A glutamate, acidic among the alanines of a helical surface, is the most distinctive residue at this site on a helicase associated domain protein from Streptomyces. The binder is a nanobody, numbered sequentially along its chain rather than by an antibody convention. All structures are computed, and each change in binding reflects how a model judges the predicted interface, not a measurement.

Target sequence: QAPPQPAGRAARQKRQLDHGLAAVEAFRAREGHLDIRQRDTVTLDGEEFKVGQWLNNLRKRWDTLPEDHLQAVTAAGLTPLAQPAHPTSP

Starting nanobody: DVQLQESGGGSVQAGGSLTLSCTASGLTGDILYMGWYRQAPGKERELIATILSGGQTVYKDSVQGRFIITRDNTGDNTKSTVTLQMNRLKPEDTAVYYCNTVLISTAEETWGQGTRVTVSS

Structure prediction before any mutation:
Amino acid sequence: QAPPQPAGRAARQKRQLDHGLAAVEAFRAREGHLDIRQRDTVTLDGEEFKVGQWLNNLRKRWDTLPEDHLQAVTAAGLTPLAQPAHPTSP
Amino acid sequence: DVQLQESGGGSVQAGGSLTLSCTASGLTGDILYMGWYRQAPGKERELIATILSGGQTVYKDSVQGRFIITRDNTGDNTKSTVTLQMNRLKPEDTAVYYCNTVLISTAEETWGQGTRVTVSS
Repeated sequence: QAPPQPAGRAARQKRQLDHGLAAVEAFRAREGHLDIRQRDTVTLDGEEFKVGQWLNNLRKRWDTLPEDHLQAVTAAGLTPLAQPAHPTSP
Repeated sequence: DVQLQESGGGSVQAGGSLTLSCTASGLTGDILYMGWYRQAPGKERELIATILSGGQTVYKDSVQGRFIITRDNTGDNTKSTVTLQMNRLKPEDTAVYYCNTVLISTAEETWGQGTRVTVSS
């Protein structure tokens, strides 16, 4: 059993995050924006990727993301909720 | 401060190839992505190719299979260089090409000054 278990798990989780972020970038390349709805999909590496479901699941665990994951998703332009601007702004 | 230096633009006949290069310097941490946008006259700037921190590449459909992005971080973690190999160029690839990167820690975008590519029919 060659790989160290904690480093191997952390690396796998980071690769999974990076794969989802690549799907977000694929959506941006196709659509020109990041208004991703739950049912949206993209083609990534010739395969369908359910980017809308991925983002929904990411948002469900947002408050528990490790610091490095939180920084990466924030830098990608993702937010914990699709919040409108405050309605009291004139 | 992160700075981007682009090179490699120019004029080429349809069917030809060009290689663009972009070096980011002054990196103070990991980048999220580094890649290329382009803007043709009268059009909006569009993302065409990018490489993410984990190495995965993303291409716009219109360039998939013709353009190849690669990244070289060899030797110096304050610099990163990406290369865009553009093959089988078409007149519709004529545009100003801009390198772009985002630092993960600050979310700051940095843009190059642009390099012009002209493809004659």

The nanobody's binding loops, CDR1, CDR2 and CDR3, all touch the target, as does part of its framework. Each design is made from the best design so far, initially the starting nanobody, and compared with it.

## Design 1

What does asparagine in place of Leu32 do in CDR1?

Predicted binding is much weaker, and leucine stays. Leu32 rests against the target's Ala75 and Ala76, whereas asparagine keeps only Ala75. The binder's Thr50 gains contact with target Glu25, but its Ile104 loses target Ala72. A small polar amide probably covers this nonpolar patch poorly.

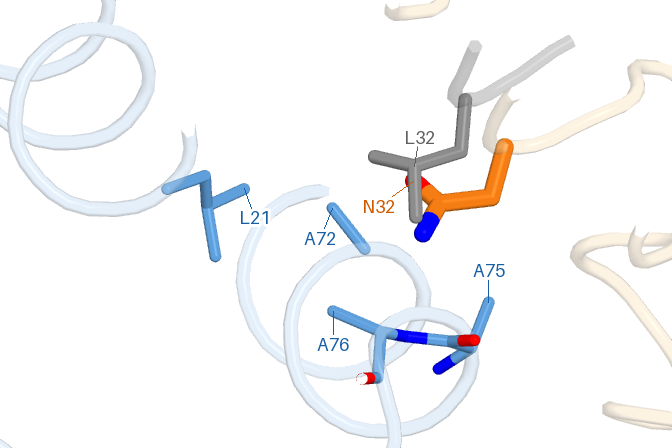
Asparagine (orange) in place of Leu32 (gray), with target Leu21, Ala72, Ala75 and Ala76 (blue). These views use one predicted model apiece and draw its polar contacts as dashes; only those that persist from model to model count as bonds in the text.

## Design 2

How does alanine in place of Leu52, in CDR2, fare?

It is predicted to destabilize the complex severely and is dropped. Leu52 lies across the target's Leu21, Ala22 and Glu25, and with alanine the nanobody cannot be placed reliably. A lone methyl group may be too small to fill that space.

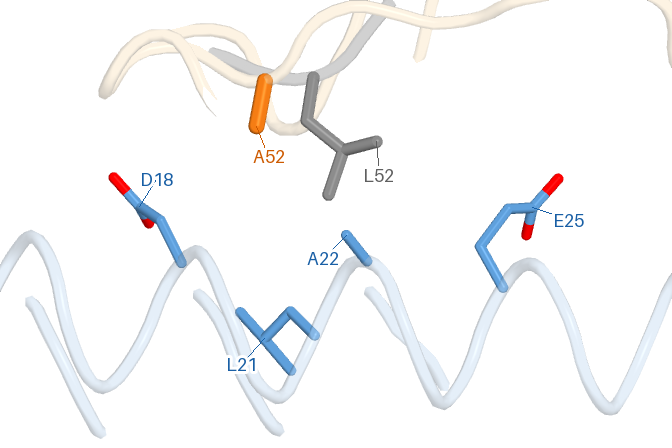
Alanine in place of Leu52, with target Asp18, Leu21, Ala22 and Glu25.

## Design 3

What follows from serine in place of Gly54 and leucine in place of Val58, both in CDR2?

The pair is expected to reduce affinity greatly, so neither is kept. Gly54 only grazes the target's Asp18, while Val58 sits against its Ala22, Glu25 and Ala26. The variant has no dependable binding position. Leucine could crowd the helix, or the loop could need glycine's flexibility.

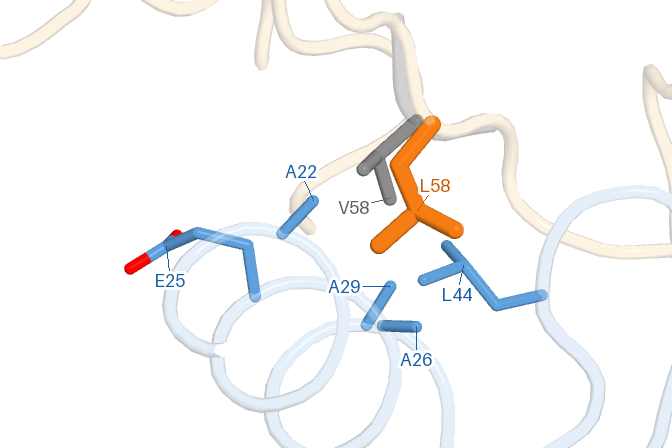
Leucine in place of Val58, laid onto the earlier design's pose, with target Ala22, Glu25 and Ala26.

## Design 4

What about valine in place of Leu52 with proline in place of Ser53, also in CDR2?

Predicted binding is stronger, making this the best design so far. Valine gives up the target's Leu21 but keeps Ala22 and Glu25. Proline meets target Asp18, where serine had no consistent partner. In CDR1, Tyr33 gains a hydrogen bond to the target's Glu25 and contact with its Ala76, and Leu32 reaches its Ala72, although the binder's Val102 leaves target Ala75. A compact, stiffer CDR2 may seat the nanobody better, but neither substitution can be credited alone.

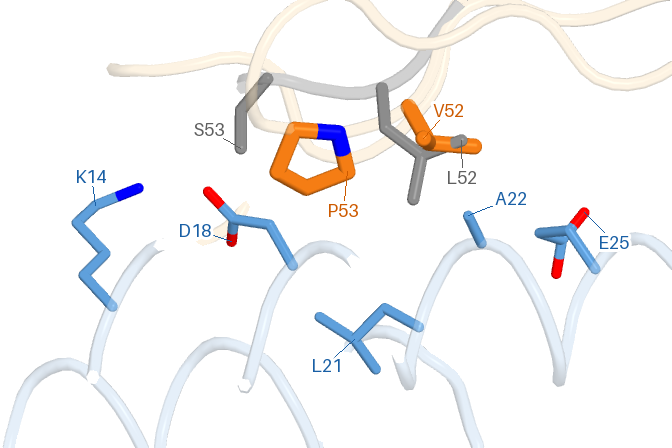
Valine in place of Leu52 and proline in place of Ser53, with target Asp18, Leu21, Ala22 and Glu25.

## Design 5

What happens with leucine in place of Val52 and, in CDR3, phenylalanine in place of Ile104?

Together they are predicted to destabilize the complex greatly and are discarded. Val52 touches the target's Ala22 and Glu25, and Ile104 its Gln71 and Ala72, but the variant's placement is uncertain. The ring may be too bulky, or leucine may fit badly beside the binder's new Pro53.

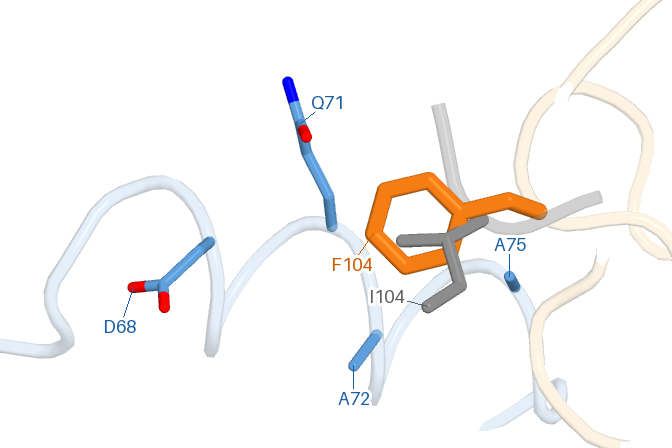
Phenylalanine in place of Ile104, with target Asp68, Gln71, Ala72 and Ala75.

## Design 6

How does the binder respond to tryptophan in place of Tyr33 and tyrosine in place of Ile104?

Predicted binding is far weaker, and both are rejected. No trustworthy arrangement emerges. Tryptophan lacks the hydroxyl with which Tyr33 can bond to the target's Glu25, and tyrosine brings a broad ring where isoleucine fitted against the target's Gln71 and Ala72. Either could be responsible.

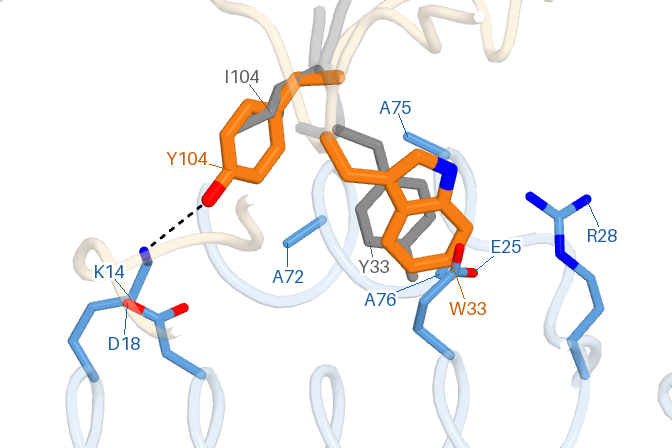
Tyrosine in place of Ile104 and tryptophan in place of Tyr33, with target Glu25, Arg28, Ala72 and Ala76.

## Design 7

What is the effect of threonine in place of Ile104?

It is expected to reduce affinity, so isoleucine remains. Threonine still touches the target's Gln71 and Ala72, so the contacts alone do not explain the loss. Both side chains branch near the backbone, but threonine is smaller and more polar and presumably buries less nonpolar surface.

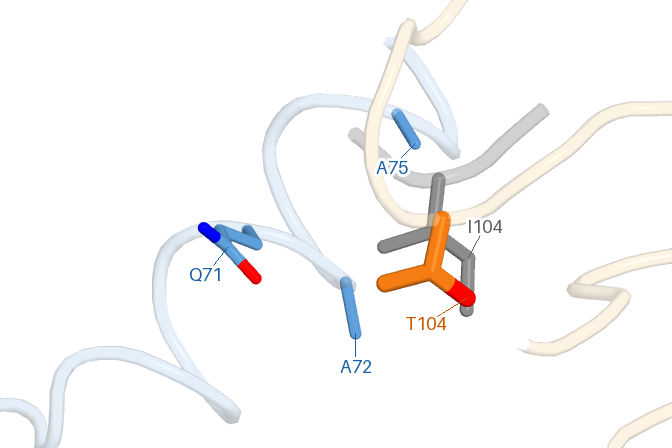
Threonine in place of Ile104, with target Gln71, Ala72 and Ala75.

## Design 8

Does glycine in place of Ala107, in CDR3, matter?

Predicted binding is weaker, and alanine is retained. Its methyl group rests on the target's Ala75, which glycine merely brushes. The binder's Val102 regains contact with Ala75, apparently without making up for the missing methyl or a looser loop.

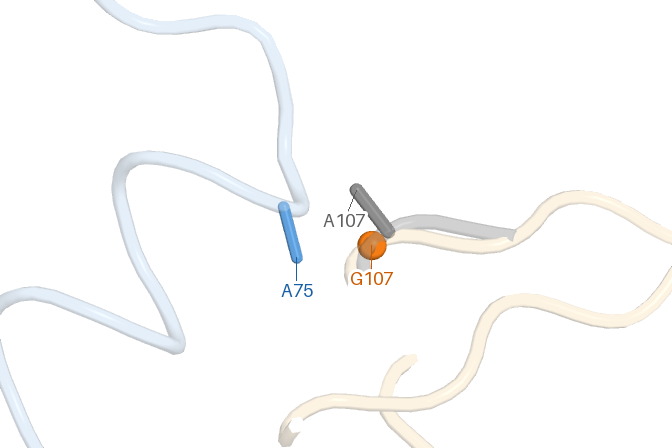
Glycine in place of Ala107, with target Ala75.

## Design 9

What comes of phenylalanine in place of Leu32 and, in CDR3, arginine in place of Ser105?

The combination is predicted to destabilize the complex and is set aside. Leucine covers the target's Ala72, Ala75 and Ala76, while phenylalanine finds no lasting contact. Arginine, like serine, only skims target Gln71. The lost packing is a plausible cause, though arginine's share is unknown.

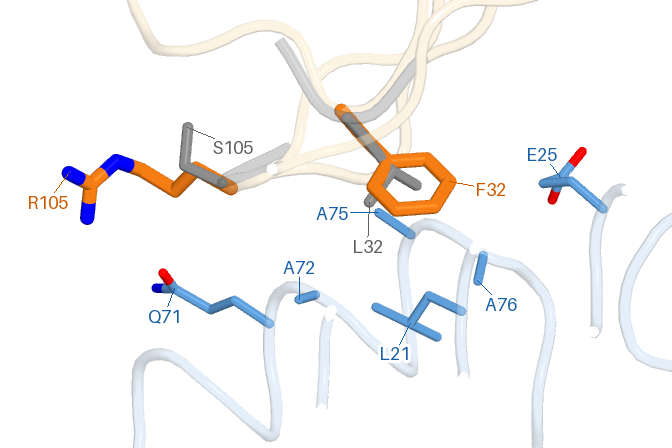
Phenylalanine in place of Leu32 and arginine in place of Ser105, with target Gln71, Ala72, Ala75 and Ala76.

## Design 10

How does CDR1 fare with glutamine in place of Leu32 and isoleucine in place of Tyr33?

These substitutions are expected to reduce affinity sharply, and neither survives. The model cannot settle on a bound position. Glutamine puts an amide where leucine covered the target's alanines, and isoleucine cannot take over tyrosine's hydrogen bond to target Glu25. Both losses may contribute.

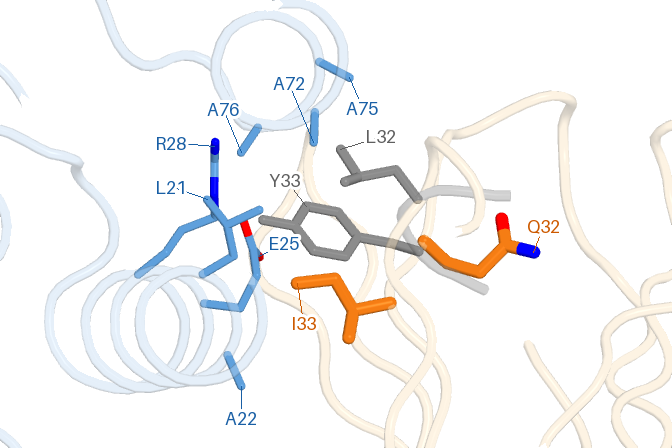
Isoleucine in place of Tyr33 and glutamine in place of Leu32, with target Glu25, Ala72, Ala75 and Ala76.

## Design 11

What does phenylalanine in place of Leu103 do in CDR3?

Predicted binding is essentially unchanged, and leucine stays. Either side chain makes only glancing contact with the target's Ala75, which probably explains the tolerance. The binder's Gln56 picks up target Leu44 and its Val102 picks up target Ala75, without evident benefit.

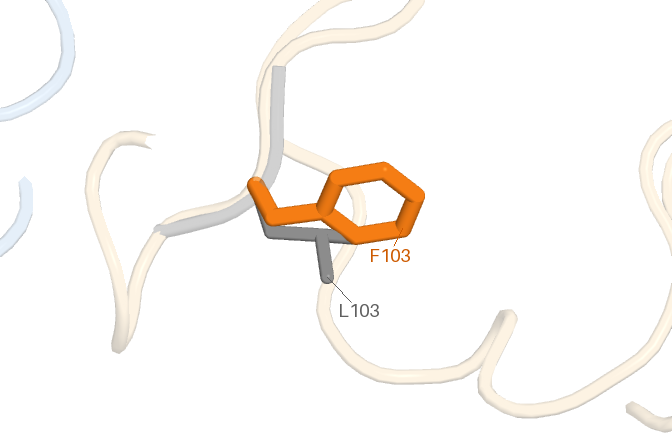
Phenylalanine in place of Leu103, with no target residue close enough to be drawn.

## Design 12

What happens with lysine in place of Pro53?

It is predicted to destabilize the complex badly, so proline is kept. Lysine forms a salt bridge with the target's Asp18, which proline simply leaned against, but also approaches the like charge of target Lys14. The binder's Tyr33 loses its hydrogen bond to target Glu25 and its contact with target Ala76, and Leu32 loses target Ala72. Repulsion and a less rigid loop may outweigh the salt bridge.

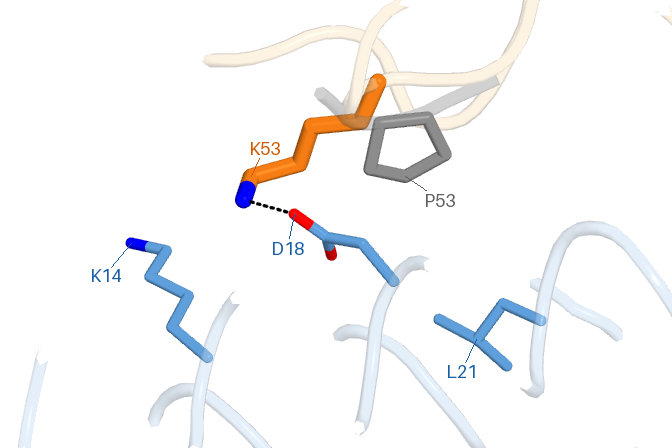
Lysine in place of Pro53, with target Lys14, Asp18 and Leu21.

## Design 13

What about lysine in place of Tyr59, in CDR2?

Predicted binding is much weaker, and the substitution is dropped. Tyr59 hardly meets the target, just brushing Ala29, yet the lysine variant has no convincing bound position. Direct contacts do not account for this.

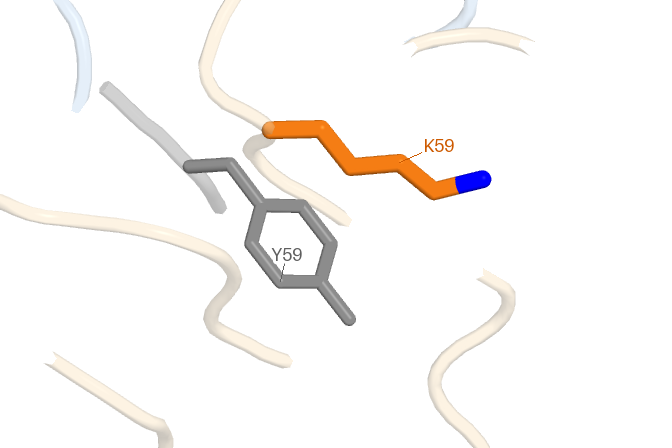
Lysine in place of Tyr59, with no target residue close enough to be drawn.

## Design 14

How do asparagine in place of Val52 and glutamine in place of Ser105 fare?

They are expected to reduce affinity greatly and are not kept. Valine nestles against the target's Ala22 and Glu25, whereas asparagine only skims its Asp18 and Ala22. Glutamine stays as marginal to target Gln71 as serine. The binder's Gln56 gains packing against target His19, but Pro53 loses target Asp18, and Tyr33 loses target Ala76 and its hydrogen bond to Glu25. Polarity at position 52 is the likelier culprit, though it is not tested alone.

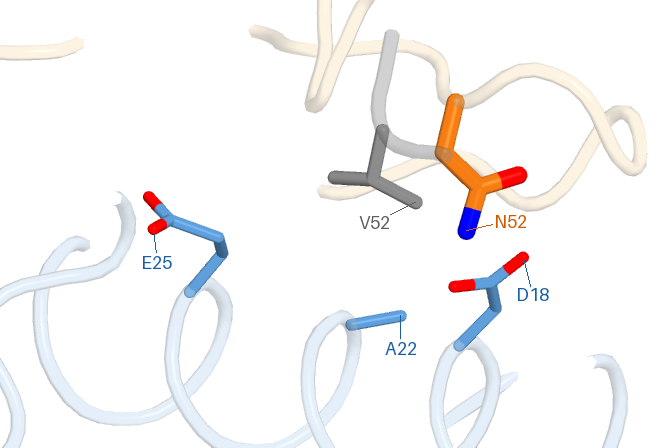
Asparagine in place of Val52, with target Asp18, Ala22 and Glu25.

## Design 15

What is the result of valine in place of Tyr59?

Valine is predicted to destabilize the complex severely, so tyrosine remains. As with lysine, the nanobody's placement becomes unreliable. Since Tyr59 scarcely reaches the target's Ala29, its role may lie in supporting the binder's own structure.

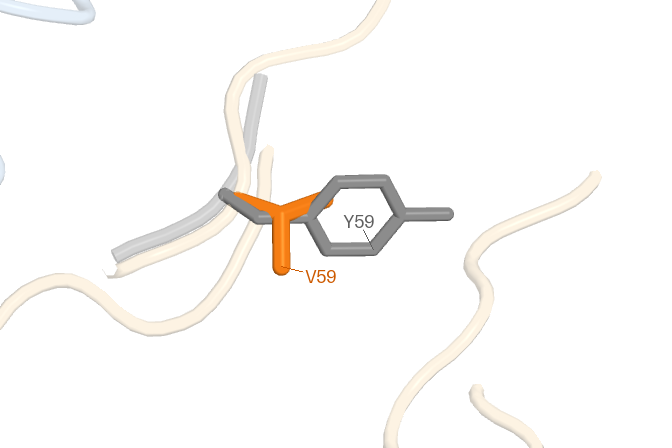
Valine in place of Tyr59, laid onto the earlier design's pose, with no target residue close enough to be drawn.

## Design 16

What does arginine in place of Tyr33 do?

Predicted binding is weaker, and tyrosine stays. Arginine exchanges the hydrogen bond to the target's Glu25 for a salt bridge, but loses target Ala76 and nears the positive charge of target Arg28. The binder's Leu32 also loses target Ala72, Val58 loses target Ala22, and framework Lys60 loses its hydrogen bond to the backbone of target Ala29. In this setting, the salt bridge seems to cost too much elsewhere.

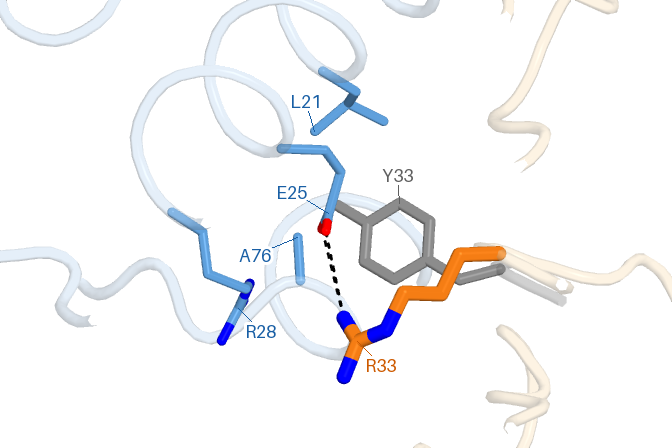
Arginine in place of Tyr33, with target Leu21, Glu25, Arg28 and Ala76.

## Design 17

How does phenylalanine in place of Tyr59 fare?

It is expected to reduce affinity steeply and is rejected. Removing only the hydroxyl leaves the bound position in doubt. The faint contact with the target's Ala29 offers no explanation, but with lysine and valine also disfavored, the whole tyrosine side chain appears to matter.

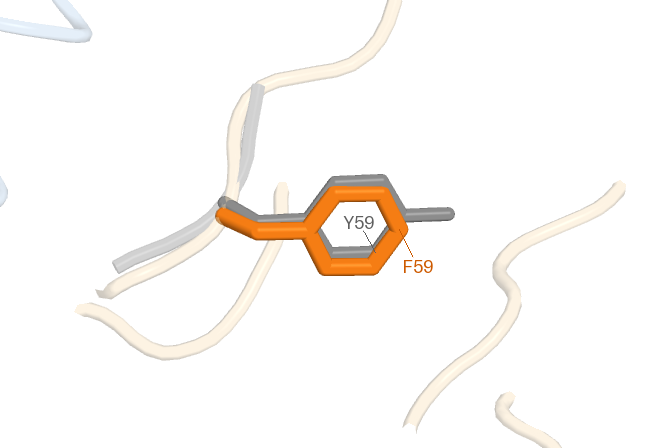
Phenylalanine in place of Tyr59, laid onto the earlier design's pose, with no target residue close enough to be drawn.

## Design 18

What follows from tyrosine in place of Leu32?

It is predicted to stabilize the complex, giving a new best design so far. Tyrosine lets go of the target's Ala72, keeps Ala75 and Ala76, and extends to Leu21 and Glu25, hydrogen bonding to the glutamate. The binder's Tyr33 gives up its own bond to Glu25 and its contact with target Ala76, while Pro53 leaves target Asp18 and Val102 returns to target Ala75. The hydroxyl may anchor the ring, since phenylalanine found no steady contact here, although that design also carried Arg105.

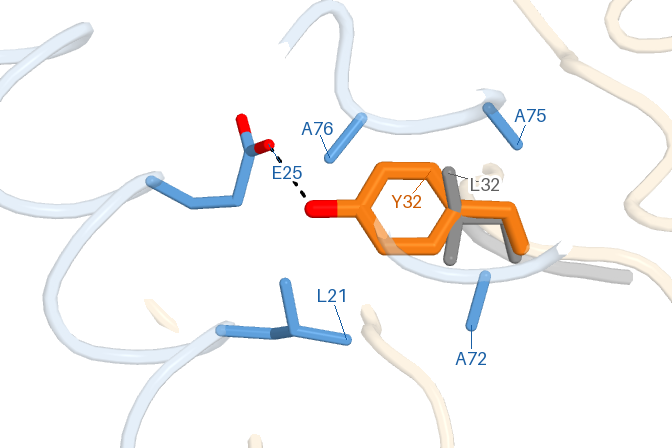
Tyrosine in place of Leu32, with target Leu21, Glu25, Ala72, Ala75 and Ala76.

## Design 19

With Tyr32 present, what does arginine in place of Tyr33 do?

Predicted binding is stronger, and arginine is carried forward. Tyr33 now merely rests against the target's Glu25, whereas arginine forms a salt bridge with it, despite again lying near target Arg28. This design differs from design 16 only at position 32. With Tyr32 supplying the hydrogen bond and covering target Ala76, there is probably less to lose by replacing Tyr33, and the binder's Val58 and Lys60 keep their contacts this time.

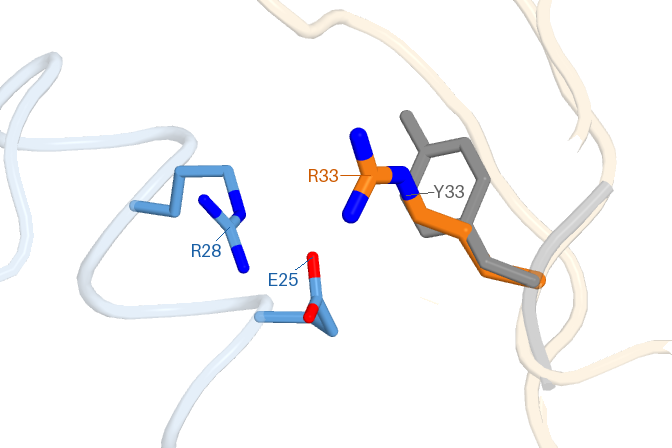
Arginine in place of Tyr33, with target Glu25 and Arg28.

## The resulting nanobody

Design 19 is the best overall, carrying Tyr32, Arg33, Val52 and Pro53. Its interface is modelled with confidence, and its predicted binding is far stronger than that of the starting nanobody.

Final sequence: DVQLQESGGGSVQAGGSLTLSCTASGLTGDIYRMGWYRQAPGKERELIATIVPGGQTVYKDSVQGRFIITRDNTGDNTKSTVTLQMNRLKPEDTAVYYCNTVLISTAEETWGQGTRVTVSS

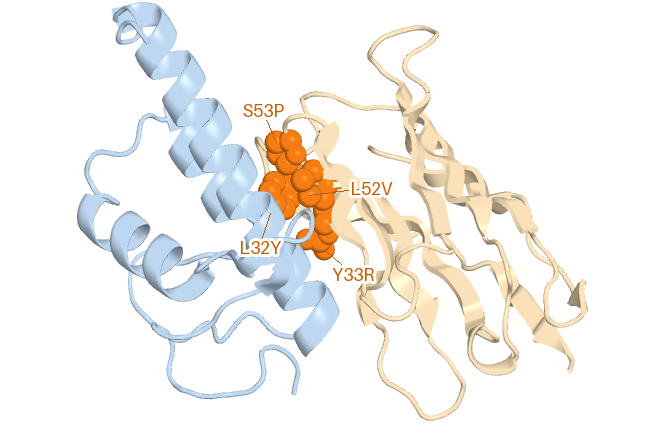
The final complex, with the target pale blue, the binder pale orange and the side chains that differ from the start as orange spheres.

## What this target wants

The predictions favor a binder built around the target's Glu25, with tyrosine at binder position 32 supplying a hydrogen bond and nonpolar cover, and arginine at 33 supplying a salt bridge. That arginine helps beside Tyr32 but hurts beside Leu32.

Around this center, they favor modest nonpolar side chains. The binder's Val52, introduced together with Pro53, and its Val58 lie along the target helix bearing Ala22. Its Val102, Ile104 and Ala107 cover the target's Gln71 and Ala75. At the edges, the binder's Gln56 hydrogen bonds to target Asp45, while framework Leu47 and Lys60 hold the region around target Ala29. Binder position 103 tolerates either leucine or phenylalanine.

The predictions disfavor asparagine at binder position 32, alanine at 52, lysine at 53, threonine at 104 and glycine at 107. Aromatic rings at 104, glutamine at 32 and asparagine at 52 are also suspect, though seen only in paired substitutions. The binder's Tyr59 is best left alone, since every replacement tried makes predicted binding much weaker despite its minimal contact with the target.